# An antibody Fv against a putative anti-sigma regulatory factor

The target was a putative anti-sigma regulatory factor, a serine/threonine protein kinase from Catenulispora.

Target sequence: MTQSVEAAPRHSRIRTQRGPSAVLTVPARKDYVVIIRSAVAQLAACAGFTTREISDLRLAVNEACALLVTGQQSTGVIECRADVGAALNDAPGDVLRVTLAAPTGAFDTPDTDGLGWTMMTALVDAVAWAQDGVTARVDLKVRRGVRTG

Starting Fv, numbered sequentially along each chain: VH: DVQLQESGPSLVKPSQTLSLTCSVTGDSISLDSWSWIRKFPGNRLEYMGYVFYTGDTYYNPSLKSRISITRDTSKNQYYLDLNSVTTEDTATYYCANLTFGYWGQGTLVTVSA VL: DIVLTQSPATLSVTPGNSVSLSCRASQSISSLLHWYQQKSHESPRLLIKFASLRASGIPSRFSGSGSGTDFTLSINSVETEDFGMYFCQQSLILPYTFGGGTKLEIK

Structure prediction before any mutation:
């Protein structure tokens, strides 16, 4: 199916022990999701993730944000934390984790039967959900160069 | 492969603090969420809490303020401290990463005079 | 806390036959339900995540279904290595909770 992906344009030497990270907050509205998507994609590119991995990550981030935005009515925000973990001795390659958090009602439930959830689980290496009655969180994980297609 | 291994005492006296270490190889604990779970006699499992990669923690309210979960990312280890134990704290203690389904082998801790 | 009720408590089966194990949640948990196998003296092994997705390395004879409050783990053509305990776990609301387990044993 997919052609060999080109290597990312460049690797940063900064990604040896504790890889780069980013934190940003945007309004929990659909028009602001692109800012999260772009920031996460750029971080992944700087960390040497492949074009395929970055494309899949952008789609997964879009769907994760959609889950969090659906419950918002006005002034809520989404906080995005993205972190690249450096490989440990004998560990697999670098891991990018994206955490998206927004306020939620105590009994809101995500639509895990929808195409968005299915897409996220197919596109990245792990998806997690957690909520404590006031905040909902979606975590996405992508391992660099481990998923071959 | 990722491996988790619990270590610590197998016998603790009532009123003491139960302290356990989880050593992780094959993945970095500076990412992900890392949990402690215990299994009581009779096979009931209880989620105790986690430490998140940001350093934030969650503790099960059932443990009230007796529980502390900390980490040392330089050693790739995270820790459980459970204060003021009683015989009701006798259980097999597991460290785990529930996102990927990684569990340690478990360590039986008996609280007895 | 969300209560997960597993049934039956014990299920006896002849190898080669198929079985279904039930897990019911006290409130809707969407599809945030996971299934584990635990054999004697072993750590839990993740089988199914998000109600229906097999974890890496899990044989296709294991499958999960359900959403909301009713969930089923199915094992087609049970093999001798499948005997042991099976637990469900929810990850919608903290604290995460586990079912009481179903023991799968040889008939």
């Amino acid at each position: 199916m997919t052609q060999s992906v080109e290597a990312a344009p460049r690797h940063s030497r900064i990604r040896t022990q504790r890889g780069p990270s980013a934190v940003l907050t945007v309004p929990a509205r659909k028009d602001y999701v692109v800012i999260i998507r772009s920031a996460v994609a750029q971080l992944a590119a700087c960390a040497g993730f492949t074009t395929r991995e970055i494309s899949d990550l952008r789609l997964a981030v879009n769907e994760a944000c959609a889950l969090l935005v659906t419950g918002q009515q006005s002034t809520g925000v989404i906080e995005c934390r993205a972190d690249v973990g450096a490989a440990l001795n004998d560990a697999p390659g670098d891991v990018l984790r994206v955490t998206l958090a927004a306020p939620t009602g105590a009994f809101d439930t995500p639509d895990t039967d929808g195409l968005g959830w299915t897409m996220m689980t197919a596109l990245v290496d792990a998806v997690a959900w957690a909520q404590d009655g006031v905040t909902a969180r979606v975590d996405l994980k992508v391992r660099r160069g481990v998923r071959t297609g | 492969d990722v491996q988790l291994q619990e270590s610590g005492p197998s016998l603790v006296k009532p009123s003491q603090t139960l302290s356990l270490t989880c050593s992780v190889t094959g993945d970095s604990i500076s990412l992900d969420s890392w949990s402690w779970i215990r299994k009581f006699p009779g096979n009931r499992l209880e989620y105790m809490g986690y430490v998140f990669y940001t350093g934030d923690t969650y503790y099960n309210p059932s443990l009230k303020s007796r529980i502390s979960i900390t980490r040392d990312t330089s050693k790739n280890q995270y820790y459980l401290d459970l204060n003021s134990v009683t015989t009701e704290d006798t259980a097999t203690y597991y460290c785990a990463n529930l996102t990927f389904g990684y569990w340690g082998q478990g360590t039986l801790v008996t609280v007895s005079a | 806390d969300i209560v997960l009720t597993q049934s039956p408590a014990t299920l006896s089966v002849t190898p080669g036959n198929s079985v279904s194990l039930s897990c019911r949640a006290s409130q809707s948990i969407s599809s945030l339900l996971h299934w584990y196998q635990q054999k004697s003296h072993e750590s839990p092994r993740l089988l199914i995540k998000f109600a229906s997705l097999r974890a890496s390395g899990i044989p296709s004879r294991f499958s999960g279904s359900g959403s909301g409050t009713d969930f089923t783990l199915s094992i087609n053509s049970v093999e001798t290595e499948d005997f042991g305990m099976y637990f469900c776990q929810q990850s919608l609301i903290l604290p995460y909770t586990f079912g009481g387990g179903t023991k799968l044993e040889i008939k």

All structures here were modeled, so every effect on binding is a prediction and not a measurement.

## Light-chain CDR1 and CDR3

Replacing light-chain Leu32 with Tyr was predicted to destabilize the complex severely. This CDR1 leucine had packed against the target's Pro110, Thr112, Trp117 and Trp129, whereas the tyrosine design could not be placed reliably. A longer, rigid ring with a hydroxyl may fit poorly among these largely nonpolar neighbors. The starting Fv remained the working design.

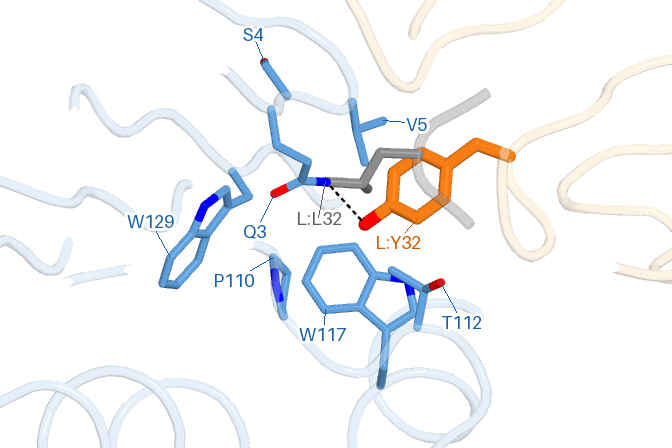
Light-chain Leu32 to Tyr near target Pro110, Thr112, Trp117 and Trp129, with the old side chain gray, the new one orange and target residues blue. Here and below, any dashes link polar atoms that lie close in one sampled model; a bond that most other predictions lack is treated as absent in the text.

Light-chain Leu94 to Glu, in CDR3, was also predicted to be strongly destabilizing. Leu94 had formed a backbone-to-backbone hydrogen bond with target Gln131, and no dependable binding mode emerged with glutamate. Either residue could make that bond, so its presence does not explain the result, though a new negative charge near target Asp132 may have been unfavorable.

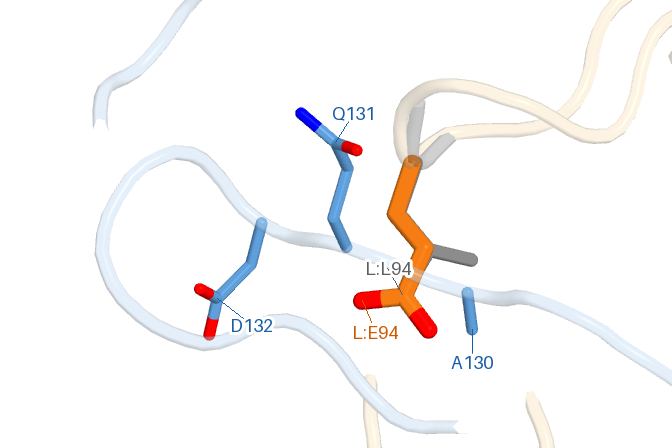
Light-chain Leu94 to Glu, overlaid on the earlier pose beside target Ala130, Gln131 and Asp132.

## Contacts across both chains

Together, heavy-chain Tyr53 to Glu and light-chain Tyr96 to Leu were predicted to destabilize the complex. Tyr53, in CDR2, had hydrogen-bonded to target Asp83 and Thr99 and packed against Asp83 and Arg97. Tyr96, in CDR3, had only grazed target Trp129 and Ala130. The new arrangement was uncertain, and the loss could not be assigned to either replacement.

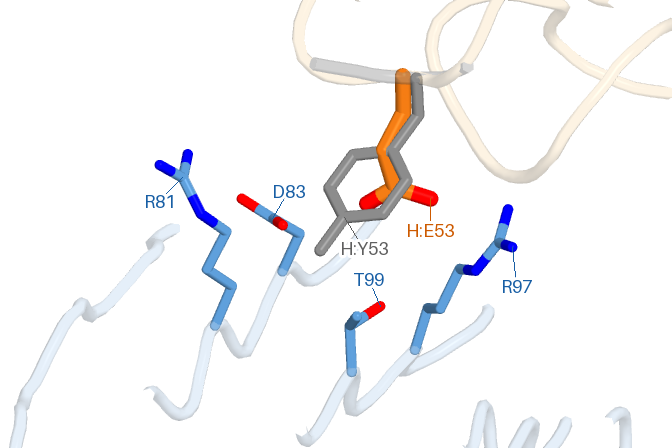
Heavy-chain Tyr53 to Glu, superimposed on the earlier pose with target Arg81, Asp83, Arg97 and Thr99.

A large predicted destabilization followed from light-chain Phe50 to Met. The CDR2 ring had rested against target Trp117 and Thr121, while the methionine design lacked a trustworthy pose. Methionine is hydrophobic too, which suggests that the flat, rigid shape of phenylalanine mattered on this helical surface.

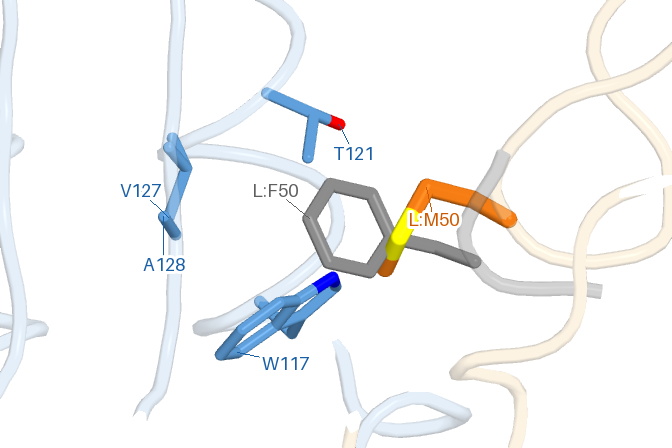
Light-chain Phe50 to Met, with target Trp117, Thr121, Val127 and Ala128.

Combining heavy-chain Asp27 to Tyr with light-chain Tyr96 to Leu was predicted to destabilize the complex greatly. Asp27, in CDR1, had formed a salt bridge with target Arg143, which neutral tyrosine cannot reproduce. With the binding geometry unresolved and Tyr96 also replaced, the cost of losing that charge remained unclear.

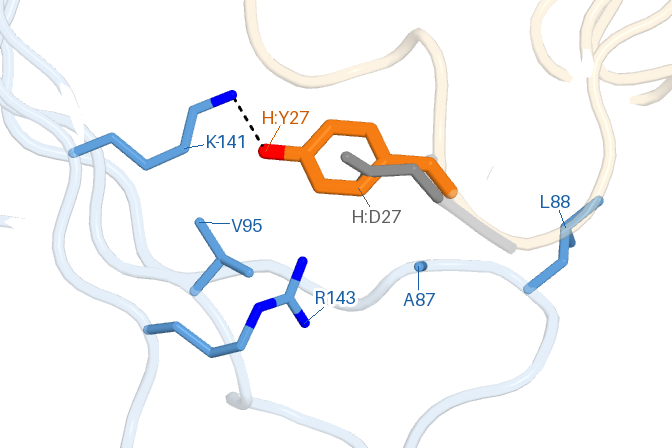
Heavy-chain Asp27 to Tyr near target Leu88, Val95, Lys141 and Arg143.

With light-chain Ser30 changed to Ile, the complex was predicted to be far less stable. This CDR1 serine had hydrogen-bonded to the backbone of target Pro110 and Thr112, and to the Thr112 side chain. No reliable pose was found for isoleucine, whose branched bulk and lack of a hydroxyl probably suited this loop poorly.

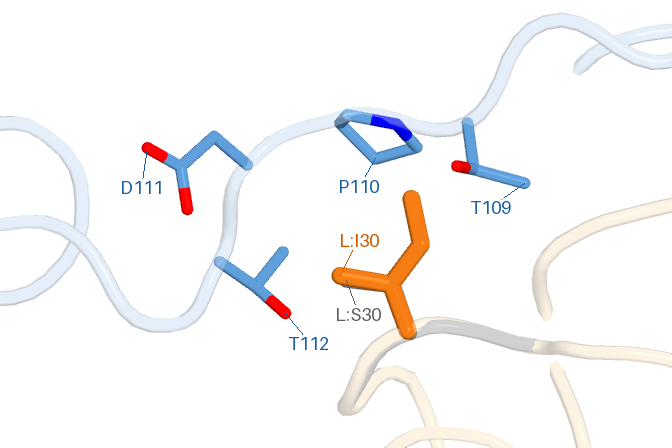
Light-chain Ser30 to Ile, laid over the earlier pose beside target Thr109 through Thr112.

Heavy-chain Phe100 to Tyr, paired with light-chain Phe50 to Trp, was predicted to destabilize the complex sharply. Phe100, in CDR3, had packed against target Ala126 and Lys141, and Phe50 against target Trp117 and Thr121. Both replacements kept an aromatic ring but added size and a polar group. Either might have disturbed a close fit, but the new contacts could not be established.

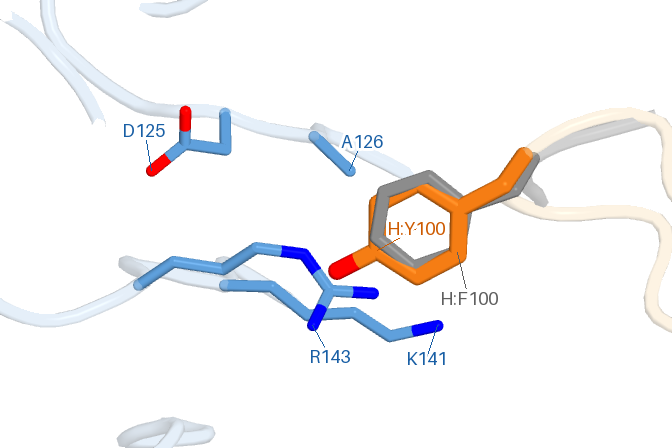
Heavy-chain Phe100 to Tyr, overlaid on the earlier pose with target Asp125, Ala126, Lys141 and Arg143.

## Heavy-chain CDR2 and CDR3

Exchanging heavy-chain Tyr50 for Glu brought a large predicted destabilization. The CDR2 tyrosine had hydrogen-bonded to target Arg137. Glutamate might seem a natural partner for arginine, yet the design had no well-defined placement. The shorter side chain may have failed to reach, or the ring may have supported neighboring binder residues.

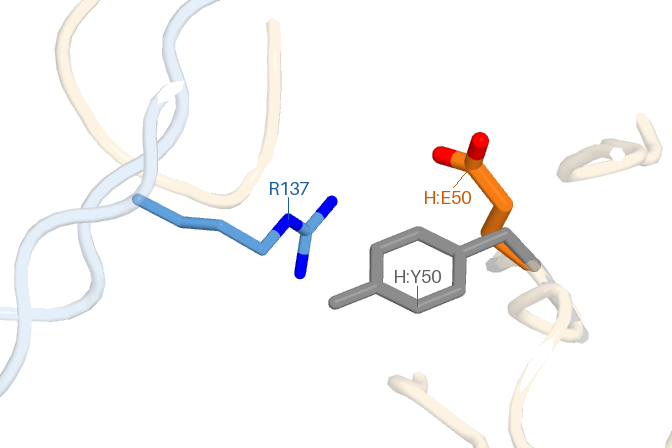
Heavy-chain Tyr50 to Glu, superimposed on the earlier pose opposite target Arg137.

Heavy-chain Thr99 to Arg, in CDR3, was predicted to destabilize the complex heavily. Threonine had made only glancing contact with target Ala126 and Ala128, and the arginine design's position was uncertain. A long cation may have lacked room there, or been repelled by the target's nearby Arg97 and Lys141.

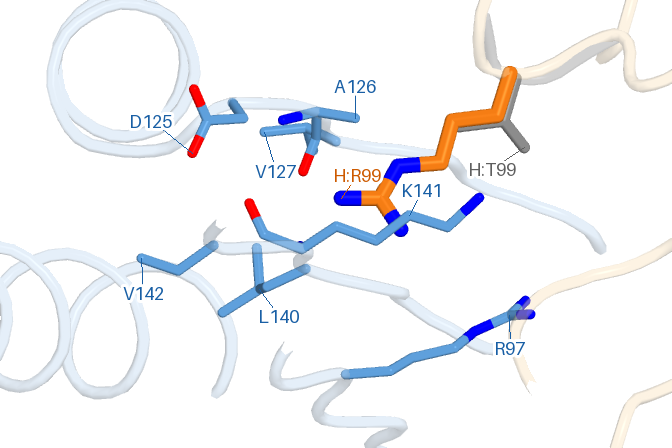
Heavy-chain Thr99 to Arg, laid over the earlier pose near target Arg97, Asp125, Ala126 and Lys141.

## Light-chain CDR3 and CDR2

The joint replacement of light-chain Leu92 with Gln and Leu94 with Phe was predicted to be highly destabilizing. Leu92 had packed against target Thr109 and Pro110, while Leu94 supplied the backbone bond to target Gln131. Without a credible new pose, added polarity at one site could not be distinguished from added bulk at the other. The working design was still the starting Fv.

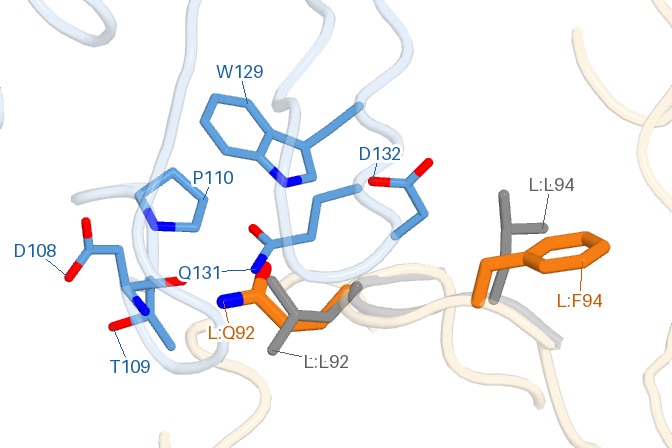
Light-chain Leu92 to Gln and Leu94 to Phe, overlaid on the earlier pose with target Thr109, Pro110, Gln131 and Asp132.

Light-chain Leu53 to Gln was predicted to stabilize the complex greatly. The CDR2 leucine had scarcely reached target Thr121, whereas glutamine hydrogen-bonded to it. The Fv also shifted, bringing light-chain Leu94 against target Ala130. Giving the threonine hydroxyl a polar partner plausibly contributed to the gain. This became the working design.

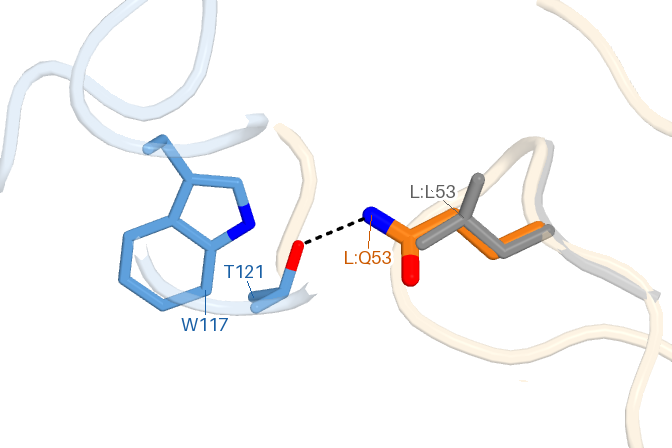
Light-chain Leu53 to Gln beside target Trp117 and Thr121, with the old binder superimposed on the new pose.

## The heavy chain against the target's charged strands

Changing heavy-chain Asp27 to Leu was predicted to destabilize the complex. In the working design, aspartate formed salt bridges with both target Lys141 and Arg143. Leucine instead packed against target Leu88, and light-chain Leu32 lost its contact with target Pro110. The new hydrophobic contact apparently did not repay these losses, and Asp27 was retained.

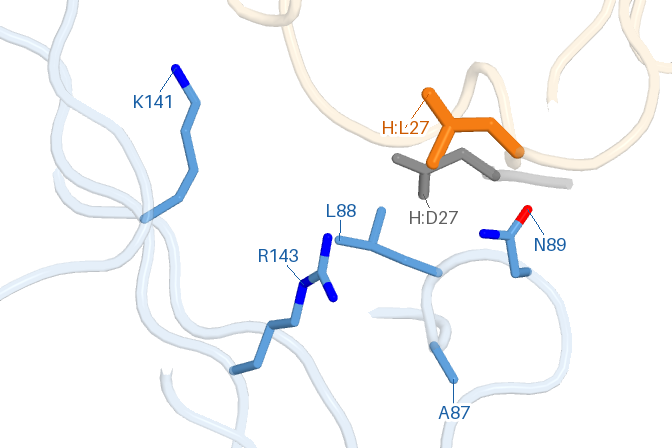
Heavy-chain Asp27 to Leu, with target Leu88, Lys141 and Arg143.

Heavy-chain Tyr53 to Asp was predicted to leave stability essentially unchanged. Tyrosine's packing and hydrogen bonds gave way to a salt bridge with target Arg97. As the pose moved, heavy-chain Leu31 gained contact with that arginine, but heavy-chain Asp32 lost its salt bridge to it and its packing on target Lys141. Heavy-chain Phe52 also left target Thr99. Gains and losses seemed to cancel, and the working design kept Tyr53.

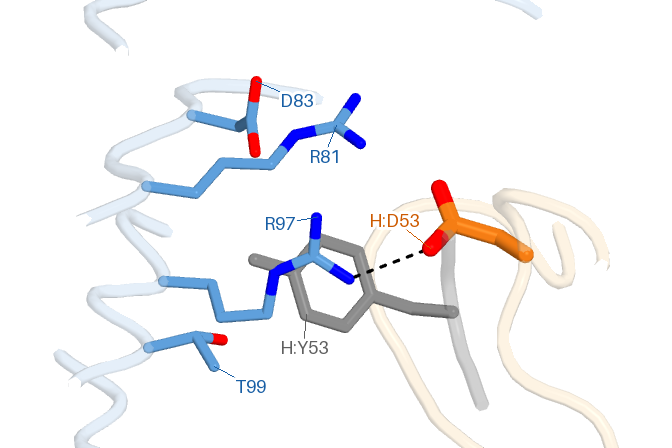
Heavy-chain Tyr53 to Asp among target Arg81, Asp83, Arg97 and Thr99.

Replacing heavy-chain Ser28 with Gly was predicted to stabilize the complex. The CDR1 serine had only brushed target Ala86 and Ala87, while the glycine backbone hydrogen-bonded to target Lys141. In the shifted pose, heavy-chain Leu31 packed against target Asp83, Val84 and Arg97, although heavy-chain Asp27 lost its salt bridge to Lys141. Glycine's backbone freedom may have let the loop settle more closely. Gly28 joined light-chain Gln53 in the working design.

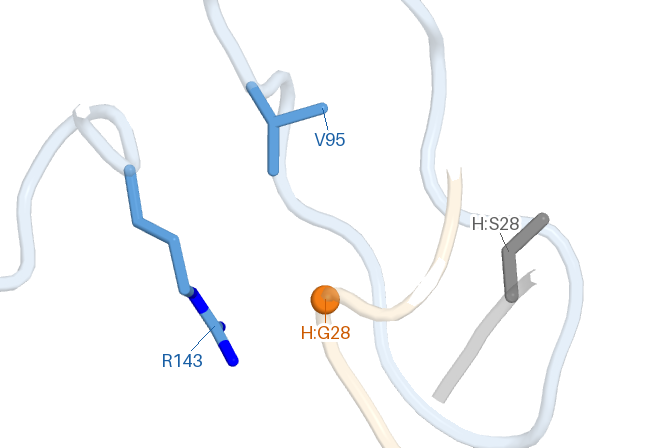
Heavy-chain Ser28 to Gly with target Val95 and Arg143, the old binder overlaid on the new pose.

## Light-chain CDR3 along the target's Trp129 strand

Light-chain Leu92 to Arg and Ile93 to Gln were together predicted to stabilize the complex. Leu92 had packed against target Pro110 and Gln131 and shared a backbone bond with the latter. Arg92 hydrogen-bonded to Gln131 and, through its backbone, to target Trp129. Ile93 had packed against Gln131, which Gln93 only skimmed.

The pose shifted as well. Heavy-chain Asp56 gained a salt bridge with target Arg137 as heavy-chain Tyr50 lost its hydrogen bond there. Heavy-chain Leu98 met target Ala128, and light-chain Leu94 packed against target Gln131, while light-chain Ser30 lost its bond to target Pro110 and its packing on Thr112. The benefit may reflect this wider rearrangement, and neither replacement could be credited alone. Both were carried forward.

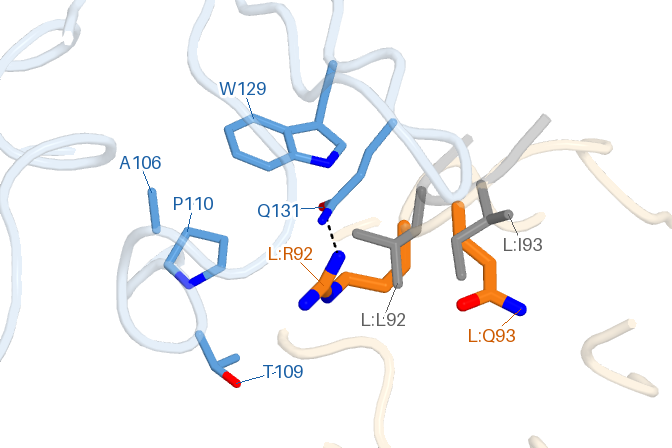
Light-chain Leu92 to Arg and Ile93 to Gln near target Thr109, Pro110, Trp129 and Gln131.

## The assembled interface

The best design overall carried heavy-chain Gly28 and light-chain Gln53, Arg92 and Gln93. It was predicted to form a far more stable complex than the starting Fv, with a confidently modeled interface.

Final Fv: VH: DVQLQESGPSLVKPSQTLSLTCSVTGDGISLDSWSWIRKFPGNRLEYMGYVFYTGDTYYNPSLKSRISITRDTSKNQYYLDLNSVTTEDTATYYCANLTFGYWGQGTLVTVSA VL: DIVLTQSPATLSVTPGNSVSLSCRASQSISSLLHWYQQKSHESPRLLIKFASQRASGIPSRFSGSGSGTDFTLSINSVETEDFGMYFCQQSRQLPYTFGGGTKLEIK

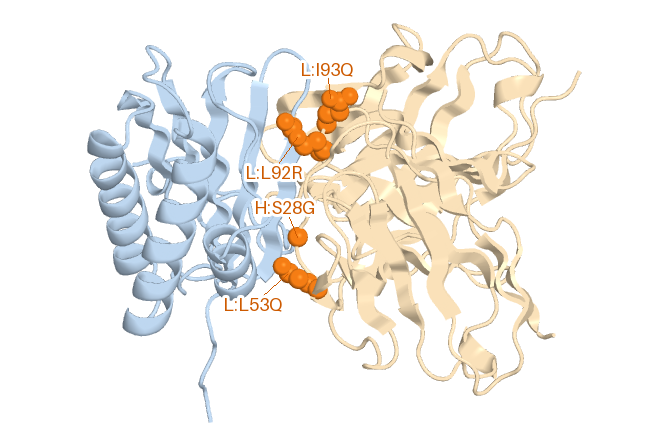
The final complex, with the target pale blue, the binder pale orange and side chains that differ from the start shown as orange spheres.

On the light chain, the predictions favored Leu32 and Phe50 as closely fitting hydrophobic partners for target Trp117, and a hydrogen-bonding Gln53 for target Thr121. Small polar residues, light-chain Ser30, Ser31 and Ser67, suited the target loop around Thr112 and Asp113. Along target Trp129 to Asp132, the preferred light-chain CDR3 combined the Arg92 and Gln93 pair with Leu94 packing and backbone hydrogen bonds.

On the heavy chain, the models favored carboxylates facing the target's basic residues: Asp32 for Arg97 and Lys141, and Asp56 for Arg137. Flexible Gly28, hydrophobic Leu31 and aromatic Phe52 suited the same face, while position 53 accepted tyrosine or aspartate.

The predictions argued against tyrosine at light-chain 32, methionine at light-chain 50, isoleucine at light-chain 30, arginine at heavy-chain 99 and leucine in place of heavy-chain Asp27. They also disfavored glutamate at light-chain 94 or heavy-chain 50, the latter suggesting that a complementary charge helps only where the side chain also fits.